Shaping a minibinder against a haloacid dehalogenase-like hydrolase

The binder covers a patch of helices and loops on a haloacid dehalogenase-like hydrolase from a marine metagenome, where nonpolar side chains lie among polar and charged ones. All structures and binding effects described here come from computation, not measurement.

Target sequence: MTLELLSKASVVFWDFDGVIKESTSIKSLAYEQMFSEYGSKILEQVMEHHNKNGGVSRDLKFPFYFNEFVGIKLSSQDIEDRCNEYSRLVVQKVIDAPWVPGVLDYLKSKTYHQRFVLITGTPYLEIIEILTSLNILDCFQTIYGSPTSKIKALEQEIQSDTEVKDCLFIGDSPTDYESANAYDIPFLLRETDENKKLFLNYSGPRLHDFRKLNETT

Starting minibinder, 71 residues: MLRRKLKKAFKKLLKLKEKNEEAYEEKADEYGLDPEFFEIDTDLPPDFIKFYEKRIEEMIEEIEEKIKKKK

Computed backbone of the complex, before any changes:
């Protein structure tokens, strides 16, 4: 079923973190580091909220977390400074992180002659730097990063000559799933131990990685 | 409904920018609101939508107050 679903899609929308690279813990640790100074109660609130909302971009998270949990209103410069600090904590670690098994071979093989579109909450220039360093920039025909939202990216990619049922969104977060559902795009969950609790009621197709799919169940 | 309220608040904010760009720019910088993010989508959690709606309404109120204190 999962291989059949992958092979049928003419357009594949890719999340990056937790789908291409094993990088979700790197992103979580950066938030943990940046909010640890405000005490364990605030840190627990931030981490609980972040873990449920992995697809929301940092520039939307920082104003929310600082105002609602810390009690600080961030200016434009404050938001930029926090986003830059976050980038310094994560970019090289993401580049060095393990690949999701089998994904690099899948991206480069082009076995099914599919159009690949990357849709990430990572800032556009930052994701371009990461993809360039990983030597996979040319695997994607179109790349969307923040400030472009996932819904806006999907809207721009859905054309009158592209059937939604011929698309597939591969993601690991509820935000990915909700974005795909907004356009009735089939969703393939990259399931991990970390996200299982977020998807207890999810009945759609799943994979653990991109190796041979007969390893399922 | 939440998304509609946010879009309405954003449109009102843009009209205030046309009326007094200096007051708008000062408050936009203070509030850290990027107009490009106000093409709001449905993949944001409800608590984010409520937060940003409130933040925009507060900004609108302060800009309107500055406009009422005419020179």
């Amino acid at each position: 079923m999962t291989l059949e679903l992958l092979s049928k899609a003419s357009v594949v929308f890719w999340d990056f973190d937790g789908v291409i690279k094993e990088s979700t813990s790197i992103k979580s640790l950066a938030y943990e580091q940046m909010f640890s100074e405000y005490g364990s109660k605030i840190l627990e609130q931030v981490m609980e909220h972040h873990n449920k909302n992995g697809g929301v971009s940092r520039d939307l998270k920082f104003p929310f977390y600082f105002n609602e949990f810390v009690g600080i209103k961030l200016s434009s410069q404050d938001i930029e400074d926090r986003c830059n600090e976050y980038s310094r904590l994560v970019v090289q670690k993401v580049i060095d992180a393990p690949w999701v098994p089998g994904v690099l071979d899948y991206l480069k093989s082009k076995t099914y002659h599919q159009r690949f579109v990357l849709i990430t909450g990572t800032p556009y220039l930052e994701i371009i730097e990461i993809l360039t360093s990983l030597n996979i920039l040319d695997c994607f025909q179109t790349i969307y990063g923040s400030p472009t939202s996932k819904i806006k990216a999907l809207e721009q990619e859905i054309q009158s000559d592209t059937e939604v049922k011929d698309c597939l969104f591969i993601g690991d977060s509820p935000t990915d799933y909700e974005s795909a559902n907004a356009y009735d795009i089939p969703f393939l969950l990259r399931e991990t131990d970390e996200n299982k609790k977020l998807f207890l009621n999810y009945s759609g197709p799943r994979l653990h990685d991109f190796r041979k799919l007969n390893e399922t169940t | 409904m939440l998304r509609r309220k946010l879009k309405k608040a954003f449109k009102k904010l843009l009209k205030l920018k046309e009326k007094n760009e200096e007051a708008y720019e000062e408050k936009a910088d203070e509030y850290g609101l990027d107009p490009e993010f106000f093409e709001i989508d449905t993949d944001l959690p409800p608590d984010f939508i409520k937060f940003y709606e409130k933040r925009i309404e507060e900004m609108i109120e302060e800009i309107e107050e500055k406009i009422k204190k005419k020179k």

The binder meets this surface with its second helix, its third helix and the long loop between them. Each variant makes swaps in the template, the best binder so far, which at first is the starting design.

The first variant puts methionine in place of Glu39, leucine in place of Asp43 and phenylalanine in place of Arg55. It scores below the template. Leu43 still rests on target Ile151 and adds Glu178, while Met39 makes no lasting contact. Phe55 stays against target Lys73 but lacks arginine's hydrogen bond to the Leu74 backbone. The loss cannot be assigned to one swap.

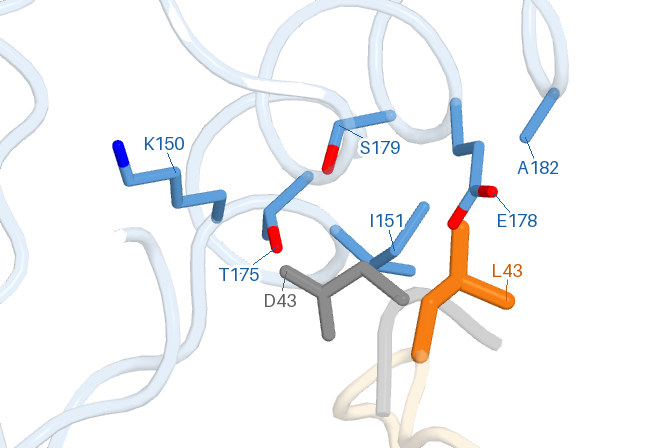
Leucine (orange) in place of Asp43 (gray), with target residues including Ile151, Glu178 and Ser179 in blue. The close-ups each come from a single predicted structure, whose polar contacts are dashed; the text follows the consensus of the predictions, so the two can differ.

Methionine in place of Glu30, aspartate in place of Glu36 and isoleucine in place of Leu44 give a predicted loss. Ile44 settles against target Leu60, and position 36 remains unengaged. Uncharged methionine cannot keep Glu30's salt bridge to target Lys73, which probably costs more than the new packing returns.

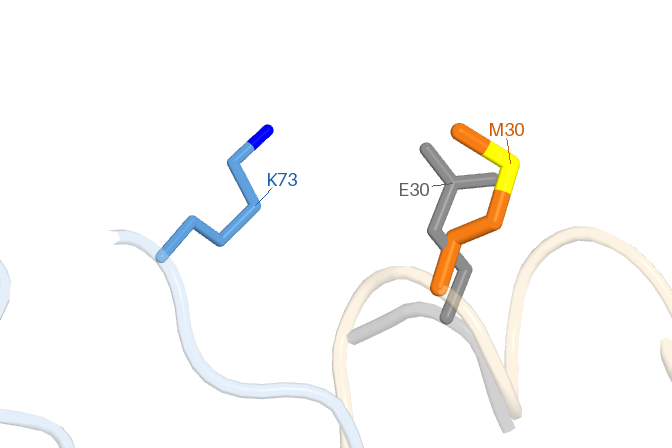
Methionine in place of Glu30, shown with target Lys73.

With methionine in place of Leu33 and histidine in place of Arg55, the prediction is essentially unchanged, and the template stays. Position 33 only grazes target Ser76 either way. Histidine keeps the contact with target Lys73 but gives up the bond to Leu74, suggesting that this bond contributes little.

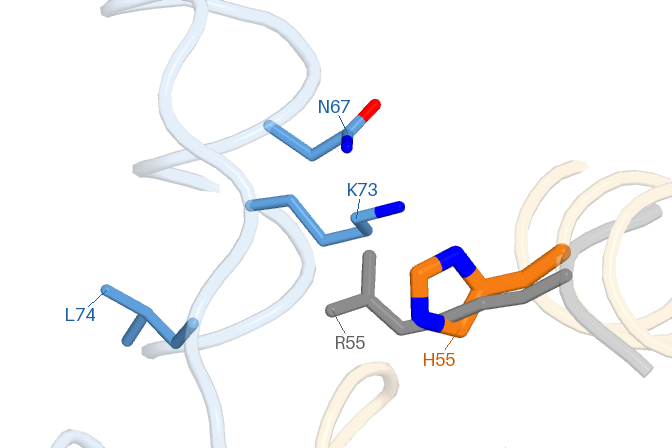
Histidine in place of Arg55, with target Asn67, Lys73 and Leu74.

Next come tryptophan in place of Thr42 and valine in place of Tyr52. The modelled interaction gets weaker. Position 42 has no stable contact before or after. Tyr52 lies against target Leu60 and hydrogen-bonds to its backbone, whereas valine, short and without a hydroxyl, hardly reaches it. That is the likelier source of the loss.

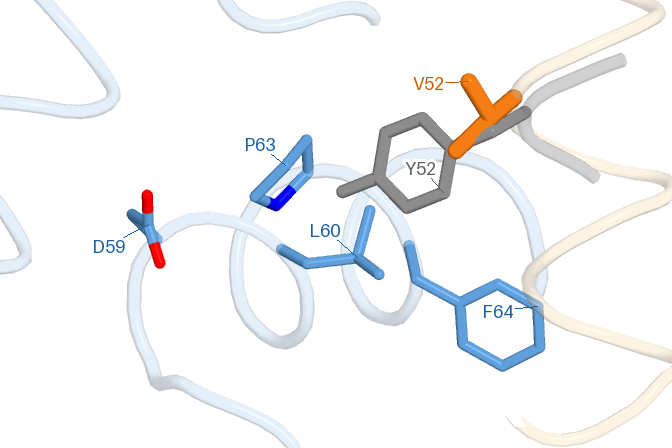
Valine in place of Tyr52, with target Asp59, Leu60, Pro63 and Phe64.

For isoleucine in place of Asp29, threonine in place of Leu33 and alanine in place of Tyr52, the predicted effect is negative. Ala52 and Thr33 make no lasting contact, and position 29 loses its backbone hydrogen bond with target Ser76. Target Lys73 also trades its salt bridge with binder Glu30 for one with Glu58. Removing the tyrosine plausibly hurts again, though it is not the only change.

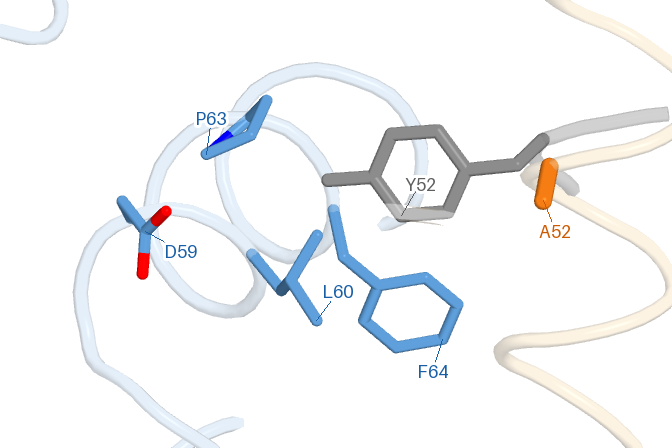
Alanine in place of Tyr52, with target Asp59, Leu60, Pro63 and Phe64.

A variant with asparagine in place of Asp29 and lysine in place of Asp41 scores about level with the template and is not kept. Asn29 adds hydrogen bonding to target Ser76. Lys41 stretches along target Leu60 and Ser149 and bonds to the Pro147 backbone. The contacts do not explain why these additions bring no benefit.

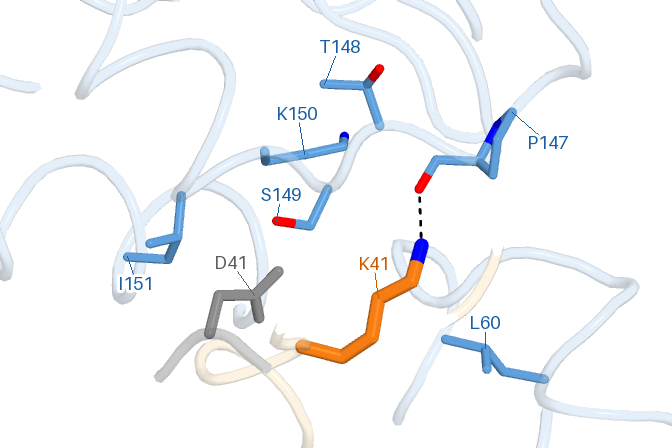
Lysine in place of Asp41, with target residues including Leu60, Pro147 and Ser149.

Aspartate in place of Glu36, with tryptophan in place of both Tyr52 and Arg55, weakens the modelled interaction. Trp52 covers target Leu60 and Pro63 but loses the hydrogen bond, so ring size alone seems a poor substitute for tyrosine's hydroxyl. Trp55 leans on target Lys73, which gains a hydrogen bond with binder Tyr31 but loses its salt bridge with Glu30, another possible cost.

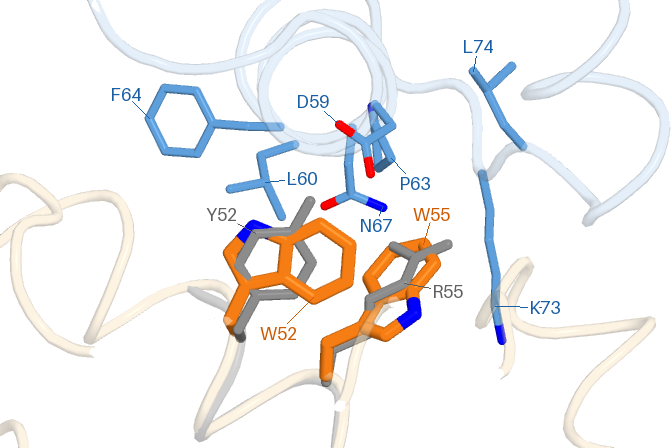
Tryptophan in place of Tyr52 and Arg55, with target residues including Leu60, Pro63 and Lys73.

Arginine in place of Glu30, leucine in place of Gly32 and methionine in place of Phe51 bring a large predicted loss. The binder can no longer be placed reliably, so only the old contacts offer clues. Phe51 sits among target Pro63, Phe64, Asn67 and Glu68, where a flexible methionine may fit less well than a ring. Arg30 could also repel target Lys73, and Leu32 could crowd a spot that glycine only brushes.

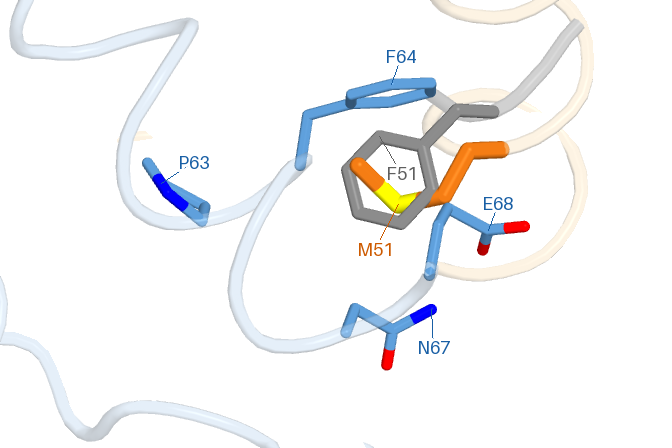
Methionine in place of Phe51, with target Pro63, Phe64, Asn67 and Glu68.

The next variant has glycine in place of Met1, glutamate in place of Asp29 and arginine in place of Lys54. It scores above the template and replaces it. Glu29 keeps the backbone bond with target Ser76, lies against that residue and hydrogen-bonds to the Gln77 backbone. Arg54 forms a salt bridge with target Glu68, where lysine had no steady partner. Both swaps preserve charge while extending reach, and either may help; position 1 stays out of contact.

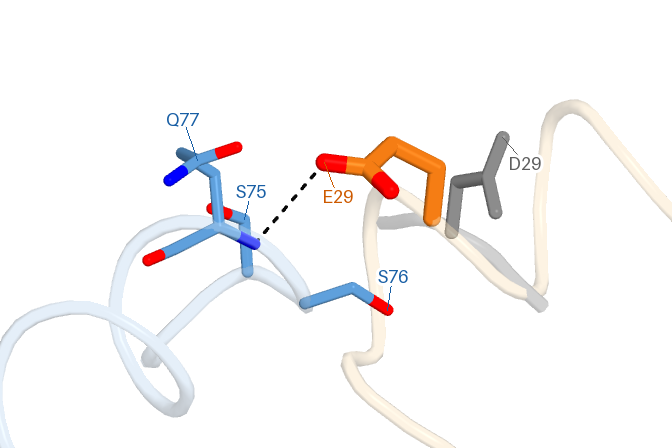
Glutamate in place of Asp29, with target Ser75, Ser76 and Gln77.

In the loop, lysine in place of Glu36, tyrosine in place of Phe37 and alanine in place of Ile40 yield a predicted gain, and all are carried forward. Positions 36 and 40, previously unengaged, now touch target Pro147 and Lys152 respectively. Phe37 rested on target Leu60 in the outgoing template; Tyr37 also meets Asp59, Ser146 and Pro147, and hydrogen-bonds to Asp59. A ring with a polar tip seems suited to this mixed surface, although the swaps share the credit.

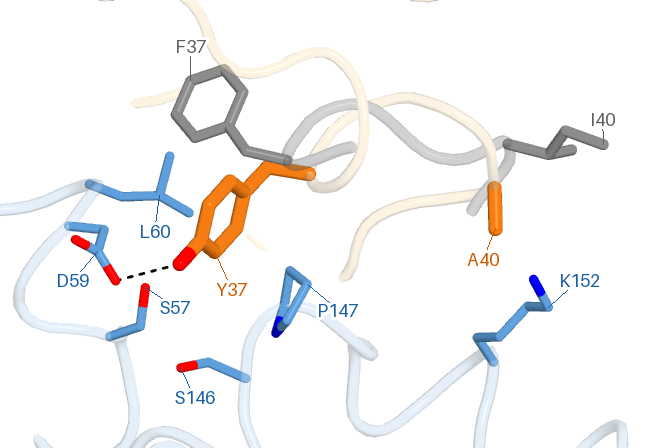
Tyrosine in place of Phe37 and alanine in place of Ile40, with target residues including Asp59, Leu60, Pro147 and Lys152.

With isoleucine in place of Ala28 and glutamine in place of Arg55, the modelled interaction gets stronger, and this variant becomes the template. Ile28 hydrogen-bonds to target Ser76 through its backbone. Gln55 leaves target Lys73 and Leu74 and merely skims Asn67. Elsewhere, binder Tyr31 settles against target Lys73, and binder Tyr37 gains packing and a hydrogen bond with target Ser57. The benefit may therefore come from a shift in how the binder sits.

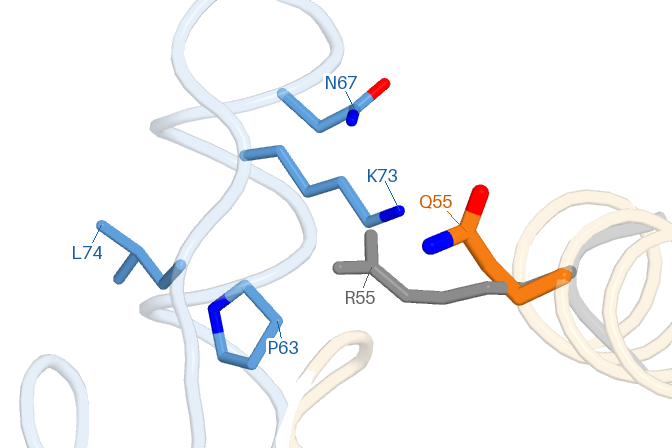
Glutamine in place of Arg55, with target Pro63, Asn67, Lys73 and Leu74.

Lysine in place of Arg3, arginine in place of Lys12 and leucine in place of Ile28 have a neutral predicted effect, leaving the template as it is. The first two lie in the binder's first helix, without stable target contacts. Leu28 retains the bond to target Ser76, as might be expected of a bond made by the backbone.

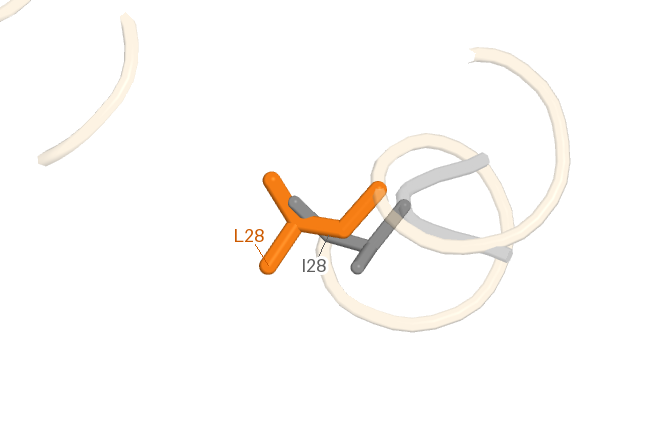
Leucine in place of Ile28, with no target residue near enough to draw.

Another variant carries aspartate in place of Glu30, isoleucine in place of Lys36 and asparagine in place of Phe51. It scores far below the template. No trustworthy arrangement of the complex emerges. Small, polar asparagine is unlikely to reproduce the ring's packing around target Pro63 and Phe64, and aspartate may fall short of target Lys73. Both variants that alter Phe51 also alter Glu30, so the ring's importance remains an inference.

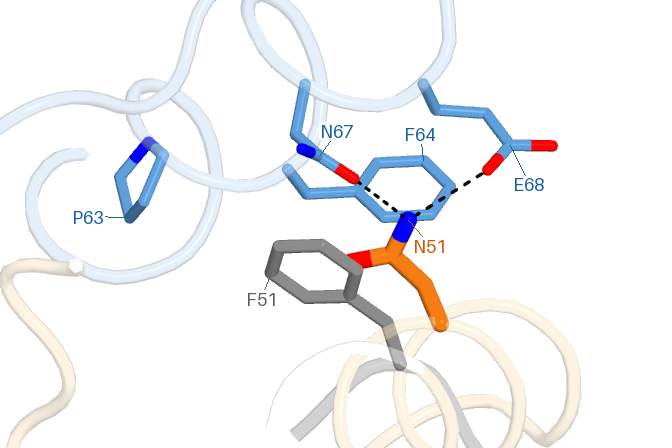
Asparagine in place of Phe51, with target Pro63, Phe64, Asn67 and Glu68.

For glycine in place of Tyr31, phenylalanine in place of Lys36 and glutamate in place of Ala40, the predicted effect is negative. Phe36 still touches target Pro147. Glu40 pairs with target Lys152 but approaches the like charge of Glu155. Gly31 scarcely reaches target Lys73, and the binder loses both Glu30's salt bridge and Ile28's hydrogen bond, perhaps because glycine loosens their helix.

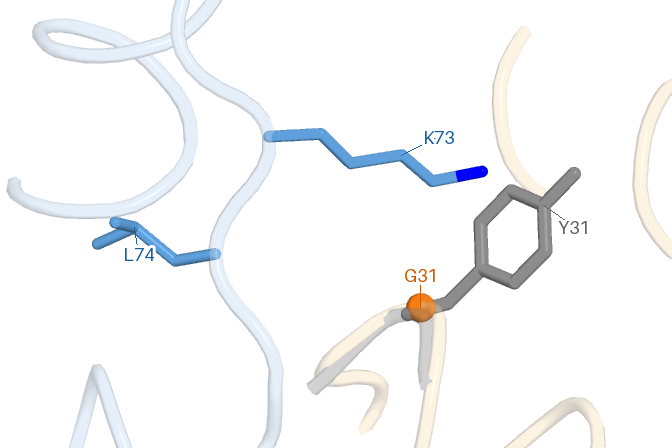
Glycine in place of Tyr31, with target Lys73 and Leu74.

Asparagine in place of Tyr31, valine in place of Leu44 and threonine in place of Asp47 make the modelled interaction much weaker. Val44 loses leucine's contact with target Val56 and Leu60. Thr47 keeps a hydrogen bond to target His49 but leaves Phe64. Asn31 bonds to target Lys73, while binder Glu30 loses its salt bridge and binder Tyr37 parts from target Ser57. Losses spread across the interface may account for the size of the drop.

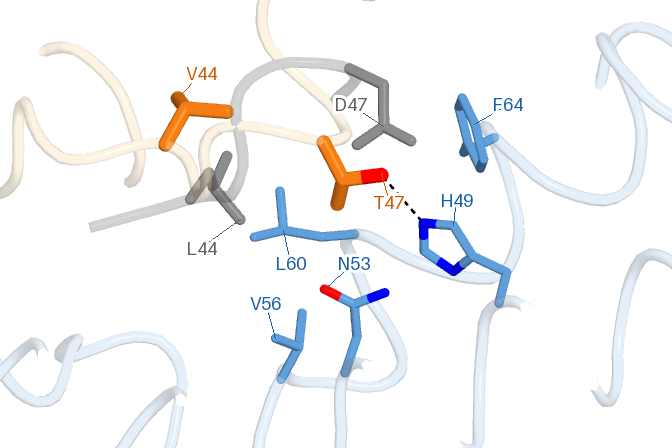
Threonine in place of Asp47 and valine in place of Leu44, with target residues including His49, Val56, Leu60 and Phe64.

The best design overall carries Gly1, Ile28, Glu29, Lys36, Tyr37, Ala40, Arg54 and Gln55. It scores far above the starting design, and its interface is predicted with confidence.

Final sequence: GLRRKLKKAFKKLLKLKEKNEEAYEEKIEEYGLDPKYFEADTDLPPDFIKFYERQIEEMIEEIEEKIKKKK

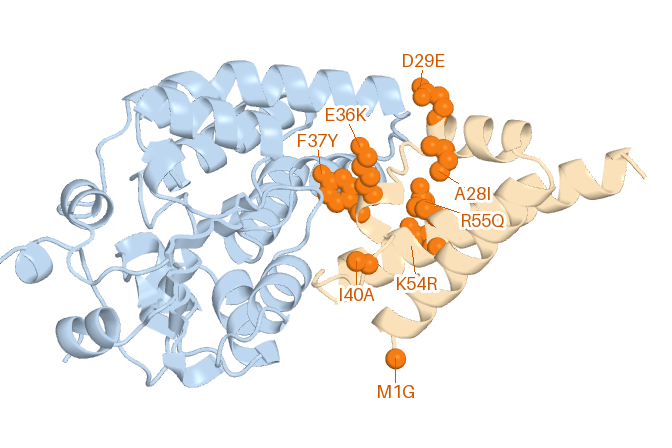
The whole final complex, with the target pale blue, the binder pale orange and side chains that differ from the start as orange spheres.

Against this target, the predictions favor an aromatic face on the binder's third helix: Phe51 against target Pro63 and Phe64, Tyr52 bonded to the backbone of target Leu60, and Phe48, never varied, against target His49, Val56 and Phe64. In the loop, they favor tyrosine at 37 among target Ser57, Asp59 and Ser146, and a nonpolar side chain at 44 long enough to reach target Val56 and Leu60.

Around these, the favored design holds target Lys73 with Glu30 and Tyr31, meets target Ser76 and Gln77 with Glu29, pairs Arg54 with target Glu68 and keeps Asp47 at target His49. Position 55 need not be arginine. Although swaps made in groups leave individual effects uncertain, the predictions argue against replacing the aromatic residues at 31, 51 and 52, shortening Leu44, or disturbing the salt bridge between binder Glu30 and target Lys73.